The target was the urease accessory protein UreE from Paenibacillus.

Target sequence: MIIEQIVTNIESLDKEEISKRHIEKVYLESADLVKRIQRVKTDHGNEIGIRLKDQRDLIAGDILFMDDKNIIMIDVLSDDLIVISPRSLKEMGTIAHQLGNRHLPAQFEDEEMLVQYDYLVEELLKQLEIPFKREERKVKKAFRHIGHSHG

Starting minibinder sequence: GKLKKAIEAIKEYFDYEAKDDGKVDLFDFMEYVQDEQMEAAGEDDDELAEFADDLIDLLDEEMDEKDDEYEMTRDDFDDYIEKAEEVLEERQ

Structure prediction before any mutation:
Amino acid sequence: MIIEQIVTNIESLDKEEISKRHIEKVYLESADLVKRIQRVKTDHGNEIGIRLKDQRDLIAGDILFMDDKNIIMIDVLSDDLIVISPRSLKEMGTIAHQLGNRHLPAQFEDEEMLVQYDYLVEELLKQLEIPFKREERKVKKAFRHIGHSHG
Amino acid sequence: GKLKKAIEAIKEYFDYEAKDDGKVDLFDFMEYVQDEQMEAAGEDDDELAEFADDLIDLLDEEMDEKDDEYEMTRDDFDDYIEKAEEVLEERQ
């Protein structure tokens, strides 16, 4: 089975549309979300070739296949993250500038900044006294540097 | 330069992977080139990352020529490399 386009994302479906269907999952590391062409296995042992014609990343919850009874969708494995909770716009600006200068890709959700665990980042945050925690979390998108989303 | 080294690395990859039966799986080859693109992008090497994207597109075209066997022979690879070298010349 070769998948050439994403049907939709699970977040676009009603609760009723989801509950009508069995959900089969493809578990991916967050780093593999950038691979528009890859061979994967589902949690049912089915092998699927993903070969997207569109120049886009996969996103958590992307539906590879959907019929009346079944959904096959992407689920992302957890990352070991530093979750930074700056207390002000100035704190957010300070840490984002510092980590950007170190070429660290980051994601932003609400008032949090997410980066992959790095002990040097942890030490920097301690020195700056900016609140943070280390936790495992499923991200929706791959970590990419700004300006490298070509195609 | 860097782009020529990328072509040489791909040749070494093919030689190693094809040594047992003279063929390389196209999904595995695609994964190799995609990993190189990701590494170049992560190092902020825009020229190398863009070249790797071109190589991905050429390999995707090769996959369009296959029905349900996604394998590349030495002859297929030689044609692919010739196209890759043409892209290299256009970027220099």

All structures and binding outcomes described here were predicted computationally, and none was measured.

The predicted effect of A41→Y on binding was neutral. In the binder's second helix, A41 had rested against the target's H148 and formed a backbone hydrogen bond with it. Tyrosine only grazed H148 and nearby H145, so the larger ring appeared to find no snug site. The starting sequence remained the working design.

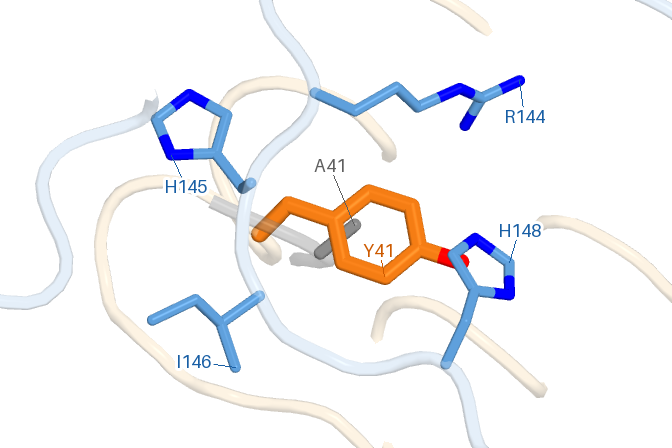
A41→Y beside the target's R144, H145 and H148, with the old side chain in gray, the new one in orange and target residues in blue. Here and below, any dashes link polar atoms that lie close in one sampled model; the text goes by what most predictions agree on, which may be fewer bonds.

The binder was next changed by D25→Q, F27→H and D64→E together. What followed for predicted binding was severe impairment, and no reliable complex emerged. The binder's loop residue D25 had formed a salt bridge with the target's R39, while F27, in the second helix, had lain against the target's I2, I37, Q38, R39 and G49. D64, in the third helix, had paired with the target's K53. Glutamine removed a charge and histidine made the ring more polar, whereas glutamate merely lengthened an acid. The first two seemed the likelier causes, but this design could not separate them.

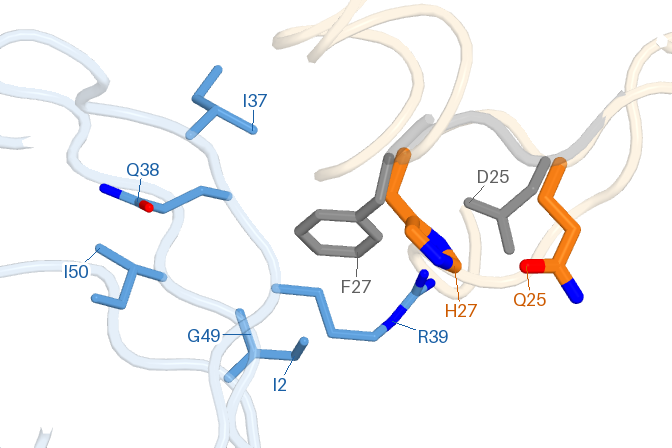
F27→H and D25→Q, overlaid on the earlier pose near the target's I2, I37, Q38 and R39.

In terms of binding the target, F27→E alone presumably made the binder far inferior to the working design, and again the prediction offered no dependable pose. Phenylalanine had covered a surface that included the target's nonpolar I2 and I37. Glutamate lacks that broad hydrophobic face and is costly to shield from water, a cost that the target's neighboring R39 apparently could not repay.

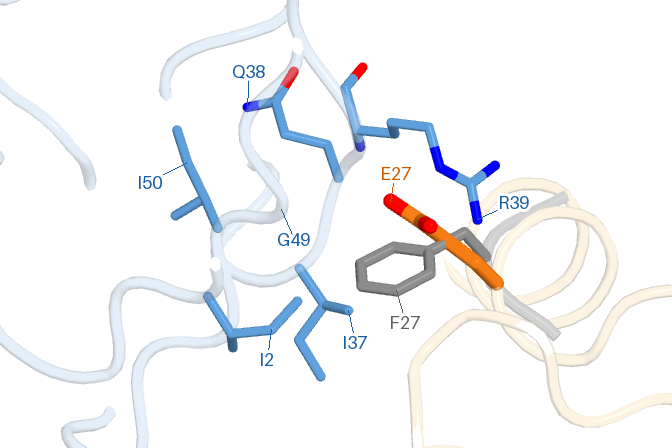
F27→E, overlaid on the earlier pose among the target's I2, I37, R39 and G49.

Carrying M63→Q, the binder formed a predicted interaction that roughly matched that of the working design. This third-helix methionine had only brushed the target's R51, whereas glutamine settled against it. A polar side chain of similar length was evidently tolerated beside the arginine, but the closer fit brought no clear benefit, and M63 was retained.

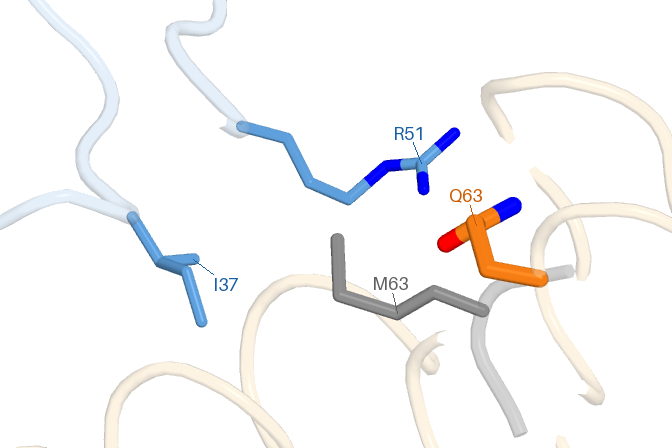
M63→Q next to the target's I37 and R51.

Following D64→T, the target was expected to be bound about as well as by the working design. The salt bridge from the binder's D64 to the target's K53 became a hydrogen bond from threonine, and the binder's D60 lost its bridge to the target's R51. A neutral polar group thus seemed sufficient at position 64, although the aspartate was kept.

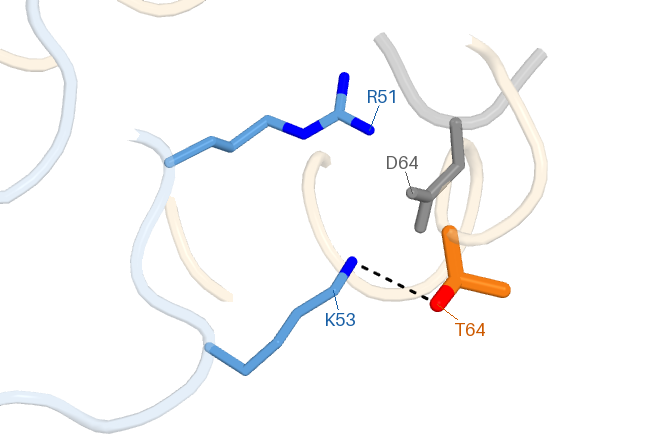
D64→T with the target's R51 and K53.

With M38→Y applied, modelled binding was maintained. Methionine, in the binder's second helix, had leaned on the target's V34 and K35, while tyrosine held only the V34 contact. Either side chain could plausibly supply the nonpolar surface that suits a valine, and the substitution was not adopted.

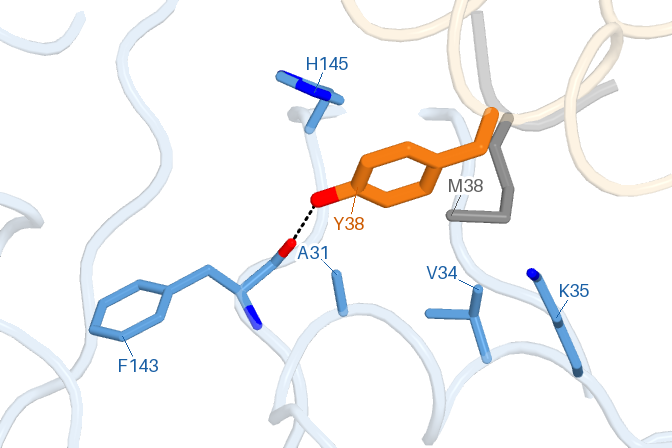
M38→Y near the target's V34, K35, F143 and H145.

The effect of G42→E on computed binding was neutral. Glycine, late in the binder's second helix, had scarcely reached the target's H145, and glutamate came no closer to a firm contact. The added acid found no partner, and the working design stayed as it was.

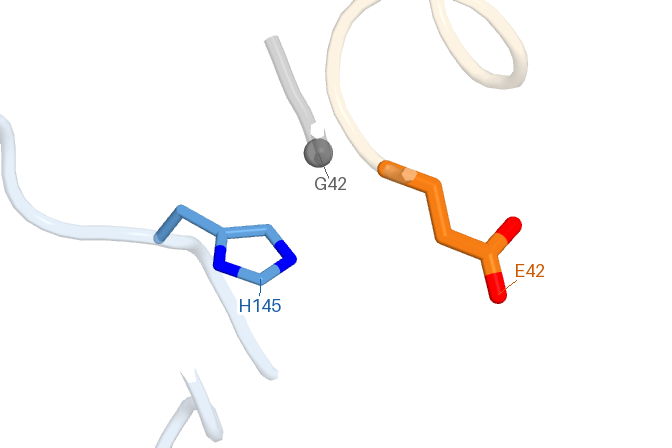
G42→E beside the target's H145.

The binder was then changed by E31→K. The predicted consequence was impairment, with no trustworthy pose for the complex. Because E31, in the second helix, had made no stable contact with the target, no lost interaction explained the result. One possibility was electrostatic: this acidic binder faced the target's K35, R36 and R39, and reversing a charge near them may have introduced repulsion.

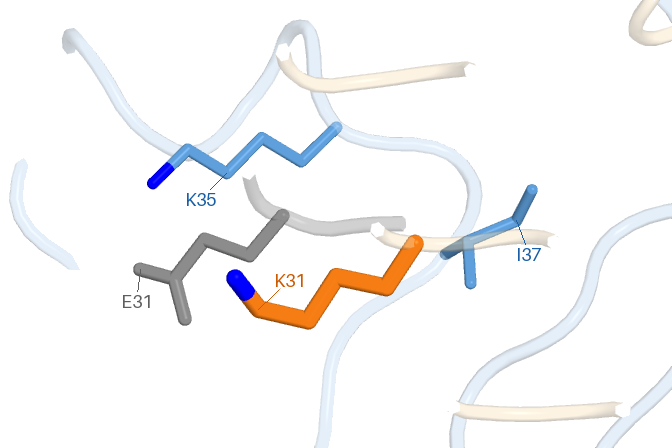
E31→K near the target's K35 and I37.

For binding the target, D53→N presumably made the binder superior to the working design. The third-helix aspartate had made only glancing contact with the target's H150, and asparagine had no consistent partner. Elsewhere, the binder's E31 came to rest on the target's Q38, but A41 lost its hydrogen bond to the target's H148 and D57 its salt bridge to the target's R36. These contacts did not account for the gain, though removing a charge from a crowded acidic helix may have helped. This became the working design.

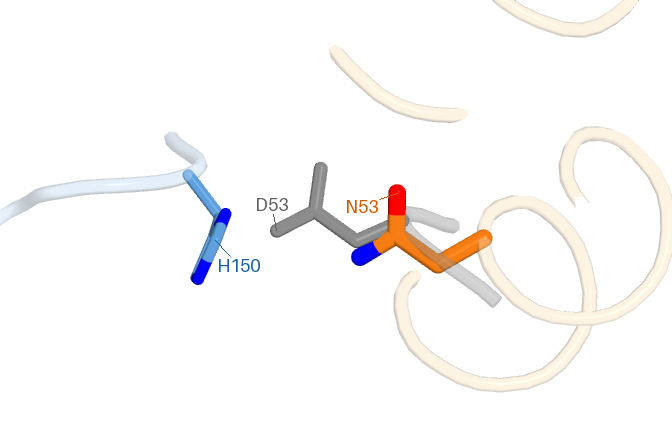
D53→N with the target's H150.

Carrying M30→A, A41→E and G42→K, all in the second helix, the binder formed an interaction predicted to be stronger than that of the working design. M30 had touched the target's I37 and R51, and the smaller alanine kept only I37. Positions 41 and 42, which had no lasting contacts in the working design, now engaged the target's C-terminal loop. E41 formed a salt bridge with R144 and both lay against H148 and made a backbone hydrogen bond with it, while K42 rested on H145.

Salt bridges also appeared from the binder's E31 and D57 to the target's K35 and R36, respectively, although the binder's D28 lost one to the target's R39. Pairing an acid with R144 offered a plausible reason for the improvement, but no substitution could be credited individually. All three were carried forward.

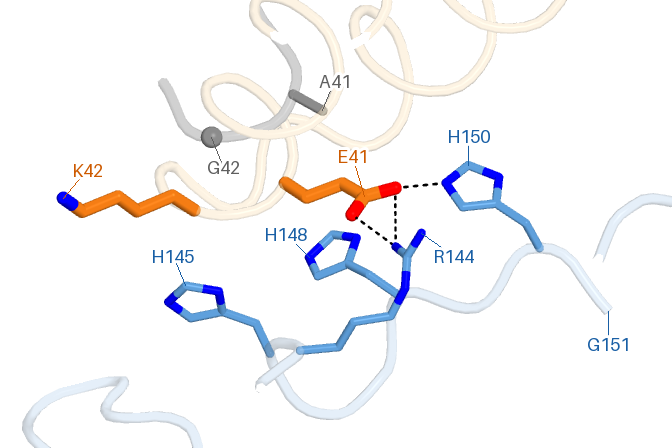
A41→E and G42→K alongside the target's R144, H145 and H148.

After M38→P, D57→Y and D60→V, the target was expected to be bound far worse than by the working design. Proline lost the contact that M38 had made with the target's V34 and probably distorted the second helix, since it cannot donate a backbone hydrogen bond. In the third helix, D57 had bridged to the target's R36 and hydrogen-bonded to its Q55, whereas tyrosine simply lay against its K53. D60 had formed salt bridges with the target's R51 and K53 and a backbone hydrogen bond with R51, which valine exchanged for packing on I37 and K53. Helix strain and the loss of polar pairing could each have contributed.

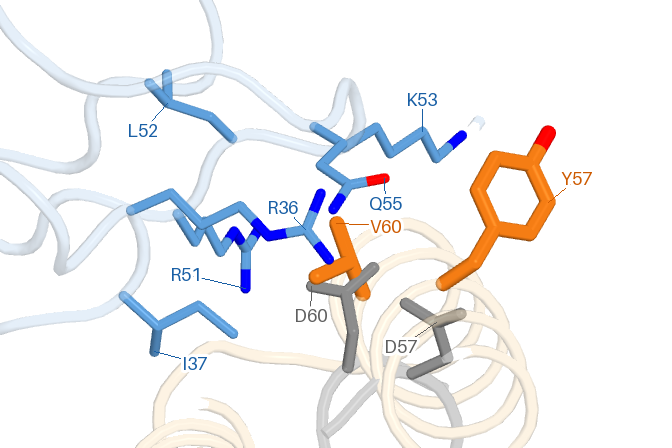
D60→V and D57→Y among the target's R36, I37, R51, K53 and Q55.

With D60→S applied, binding was presumably enhanced. Serine gave up the aspartate's salt bridges to the target's R51 and K53 but preserved the backbone hydrogen bond with R51. Those bridges were therefore dispensable in this setting. A small, uncharged polar residue may have been easier to accommodate against the target's strand, though the contacts alone did not show why it did better. S60 entered the working design.

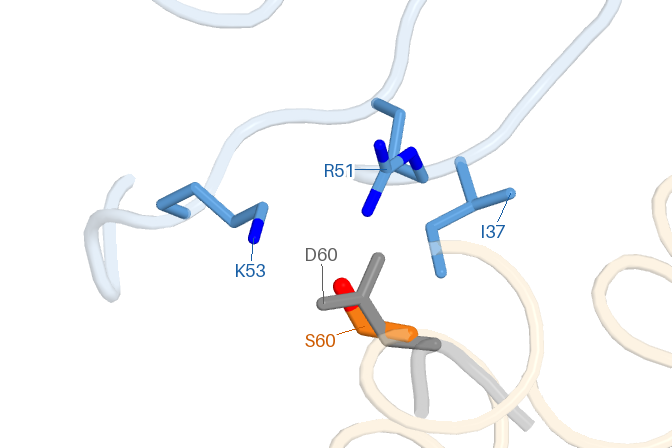
D60→S beside the target's I37, R51 and K53.

The predicted effect of D25→S on binding was strongly detrimental. The binder's loop aspartate had formed a salt bridge with the target's R39, which the short, neutral serine hardly reached. The binder's D28 took up a bridge to R39, but F27 lost contact with the target's I2, and both E31 and D35 lost their bridges to the target's K35. This suggested that D25 helped to position the adjoining helix, a role that another nearby acid could not fill.

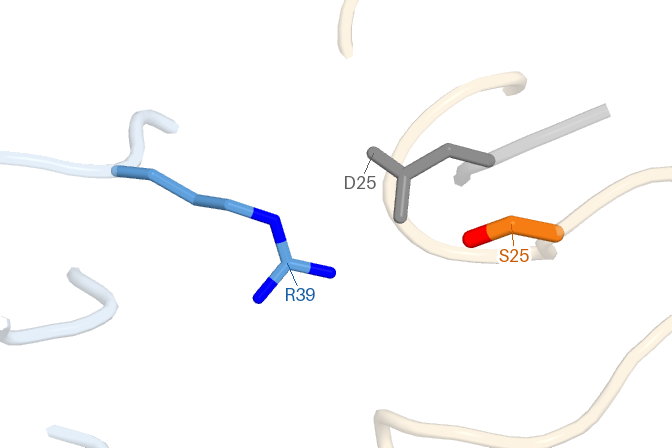
D25→S with the target's R39.

The binder was changed by S60→P, and what followed was a large impairment of modelled binding. The backbone hydrogen bond from position 60 to the target's R51 survived, and the binder's L59 added another. However, the binder's E31 and D35 again parted from the target's K35, and N53 lost a hydrogen bond that it had by then formed with the target's R36. Proline probably bent or strained the third helix, disturbing the interface well beyond its own position.

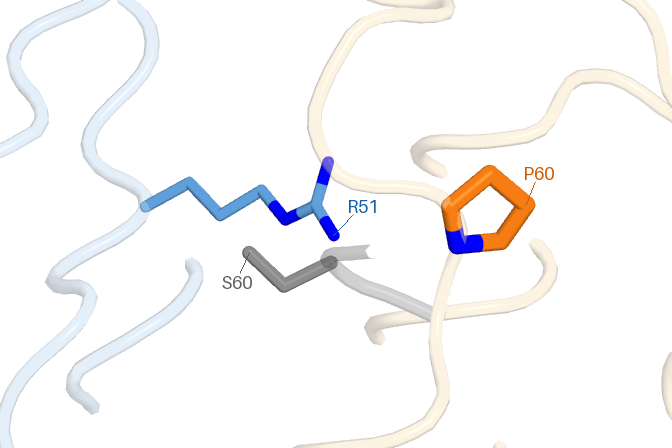
S60→P near the target's R51, with the old binder overlaid on the new pose.

In terms of binding the target, E12→R presumably left the binder on par with the working design. Neither side chain at this first-helix position had a steady contact with the target. Unlike the charge reversal at position 31, this one lay away from the interface, which probably explained why it was tolerated. E12 was retained.

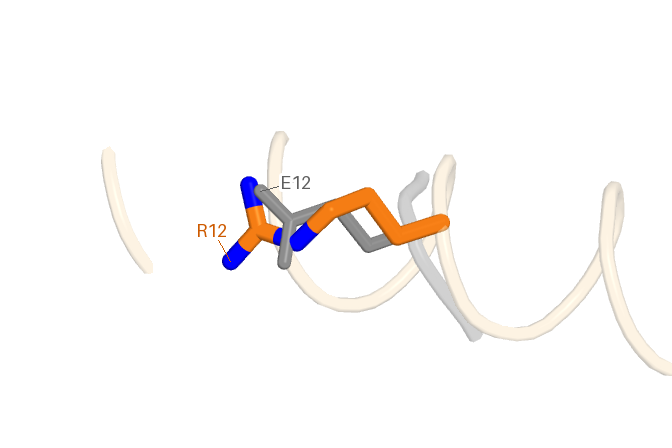
E12→R, with no target residue close enough to be drawn.

Carrying D45→E, E50→S and E69→D, the binder formed a predicted interaction far weaker than that of the working design. Positions 45 and 69 lay in loops and position 50 in the third helix, and none held a stable contact with the target before or after. Nevertheless, the binder's E31 and D35 lost their bridges to the target's K35, and its D46 lost a hydrogen bond to the target's H148. Altered loop geometry or a less stable helix might have been responsible, but the cause could not be traced to any one substitution.

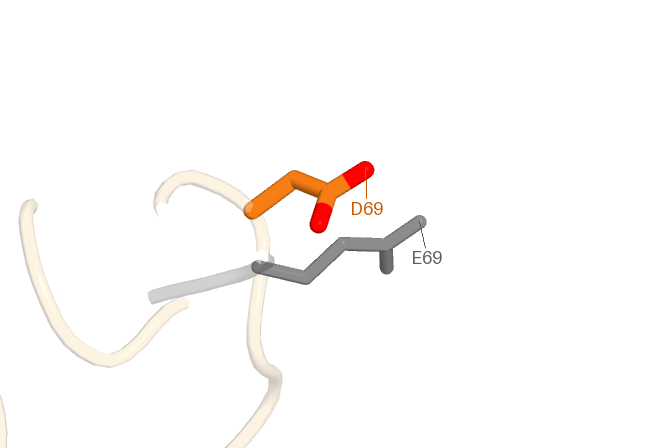
E69→D, with no target residue near enough to be shown.

The best design overall combined M30→A, A41→E, G42→K, D53→N and D60→S. It had a confidently modelled interface and was predicted to bind far better than the starting design.

Final sequence: GKLKKAIEAIKEYFDYEAKDDGKVDLFDFAEYVQDEQMEAEKEDDDELAEFANDLIDLLSEEMDEKDDEYEMTRDDFDDYIEKAEEVLEERQ

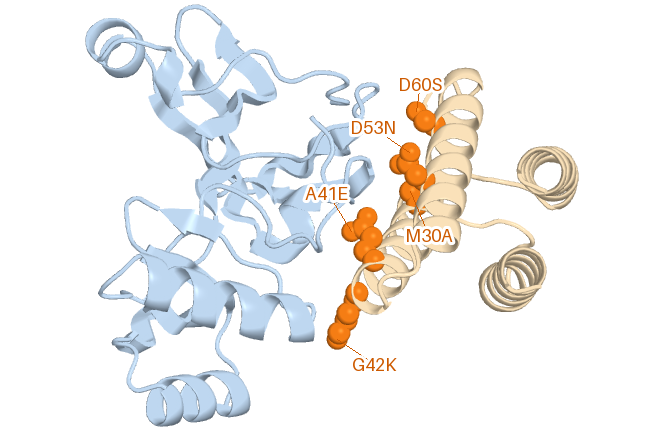
The whole final complex, with the target in pale blue, the binder in pale orange and the side chains that differ from the start as orange spheres.

Taken together, the predictions favored a hydrophobic ring at binder position 27, covering the target's surface around I2 and I37, and an acid at position 25 to pair with its R39. Around this center, the binder's A30, Q34 and M63 lay against the target's I37, with Q34 also hydrogen-bonding to the target backbone, and methionine or tyrosine at position 38 covered the target's V34. The preferred design met the target's basic residues with acids: E31 and D35 for K35, D57 for R36, and E41 for R144. The binder's K42 and D46 engaged the target's H145 and H148, although these contacts were not tested in isolation.

More negative charge was not always favored, since asparagine at position 53 and serine at position 60 were each predicted to outperform aspartate, and threonine could stand in for D64. The predictions argued against glutamate at position 27, loss of the acid at 25, lysine at 31 and proline within the contacting helices, most clearly at 60. They also cautioned against assuming that residues without target contacts could be changed freely.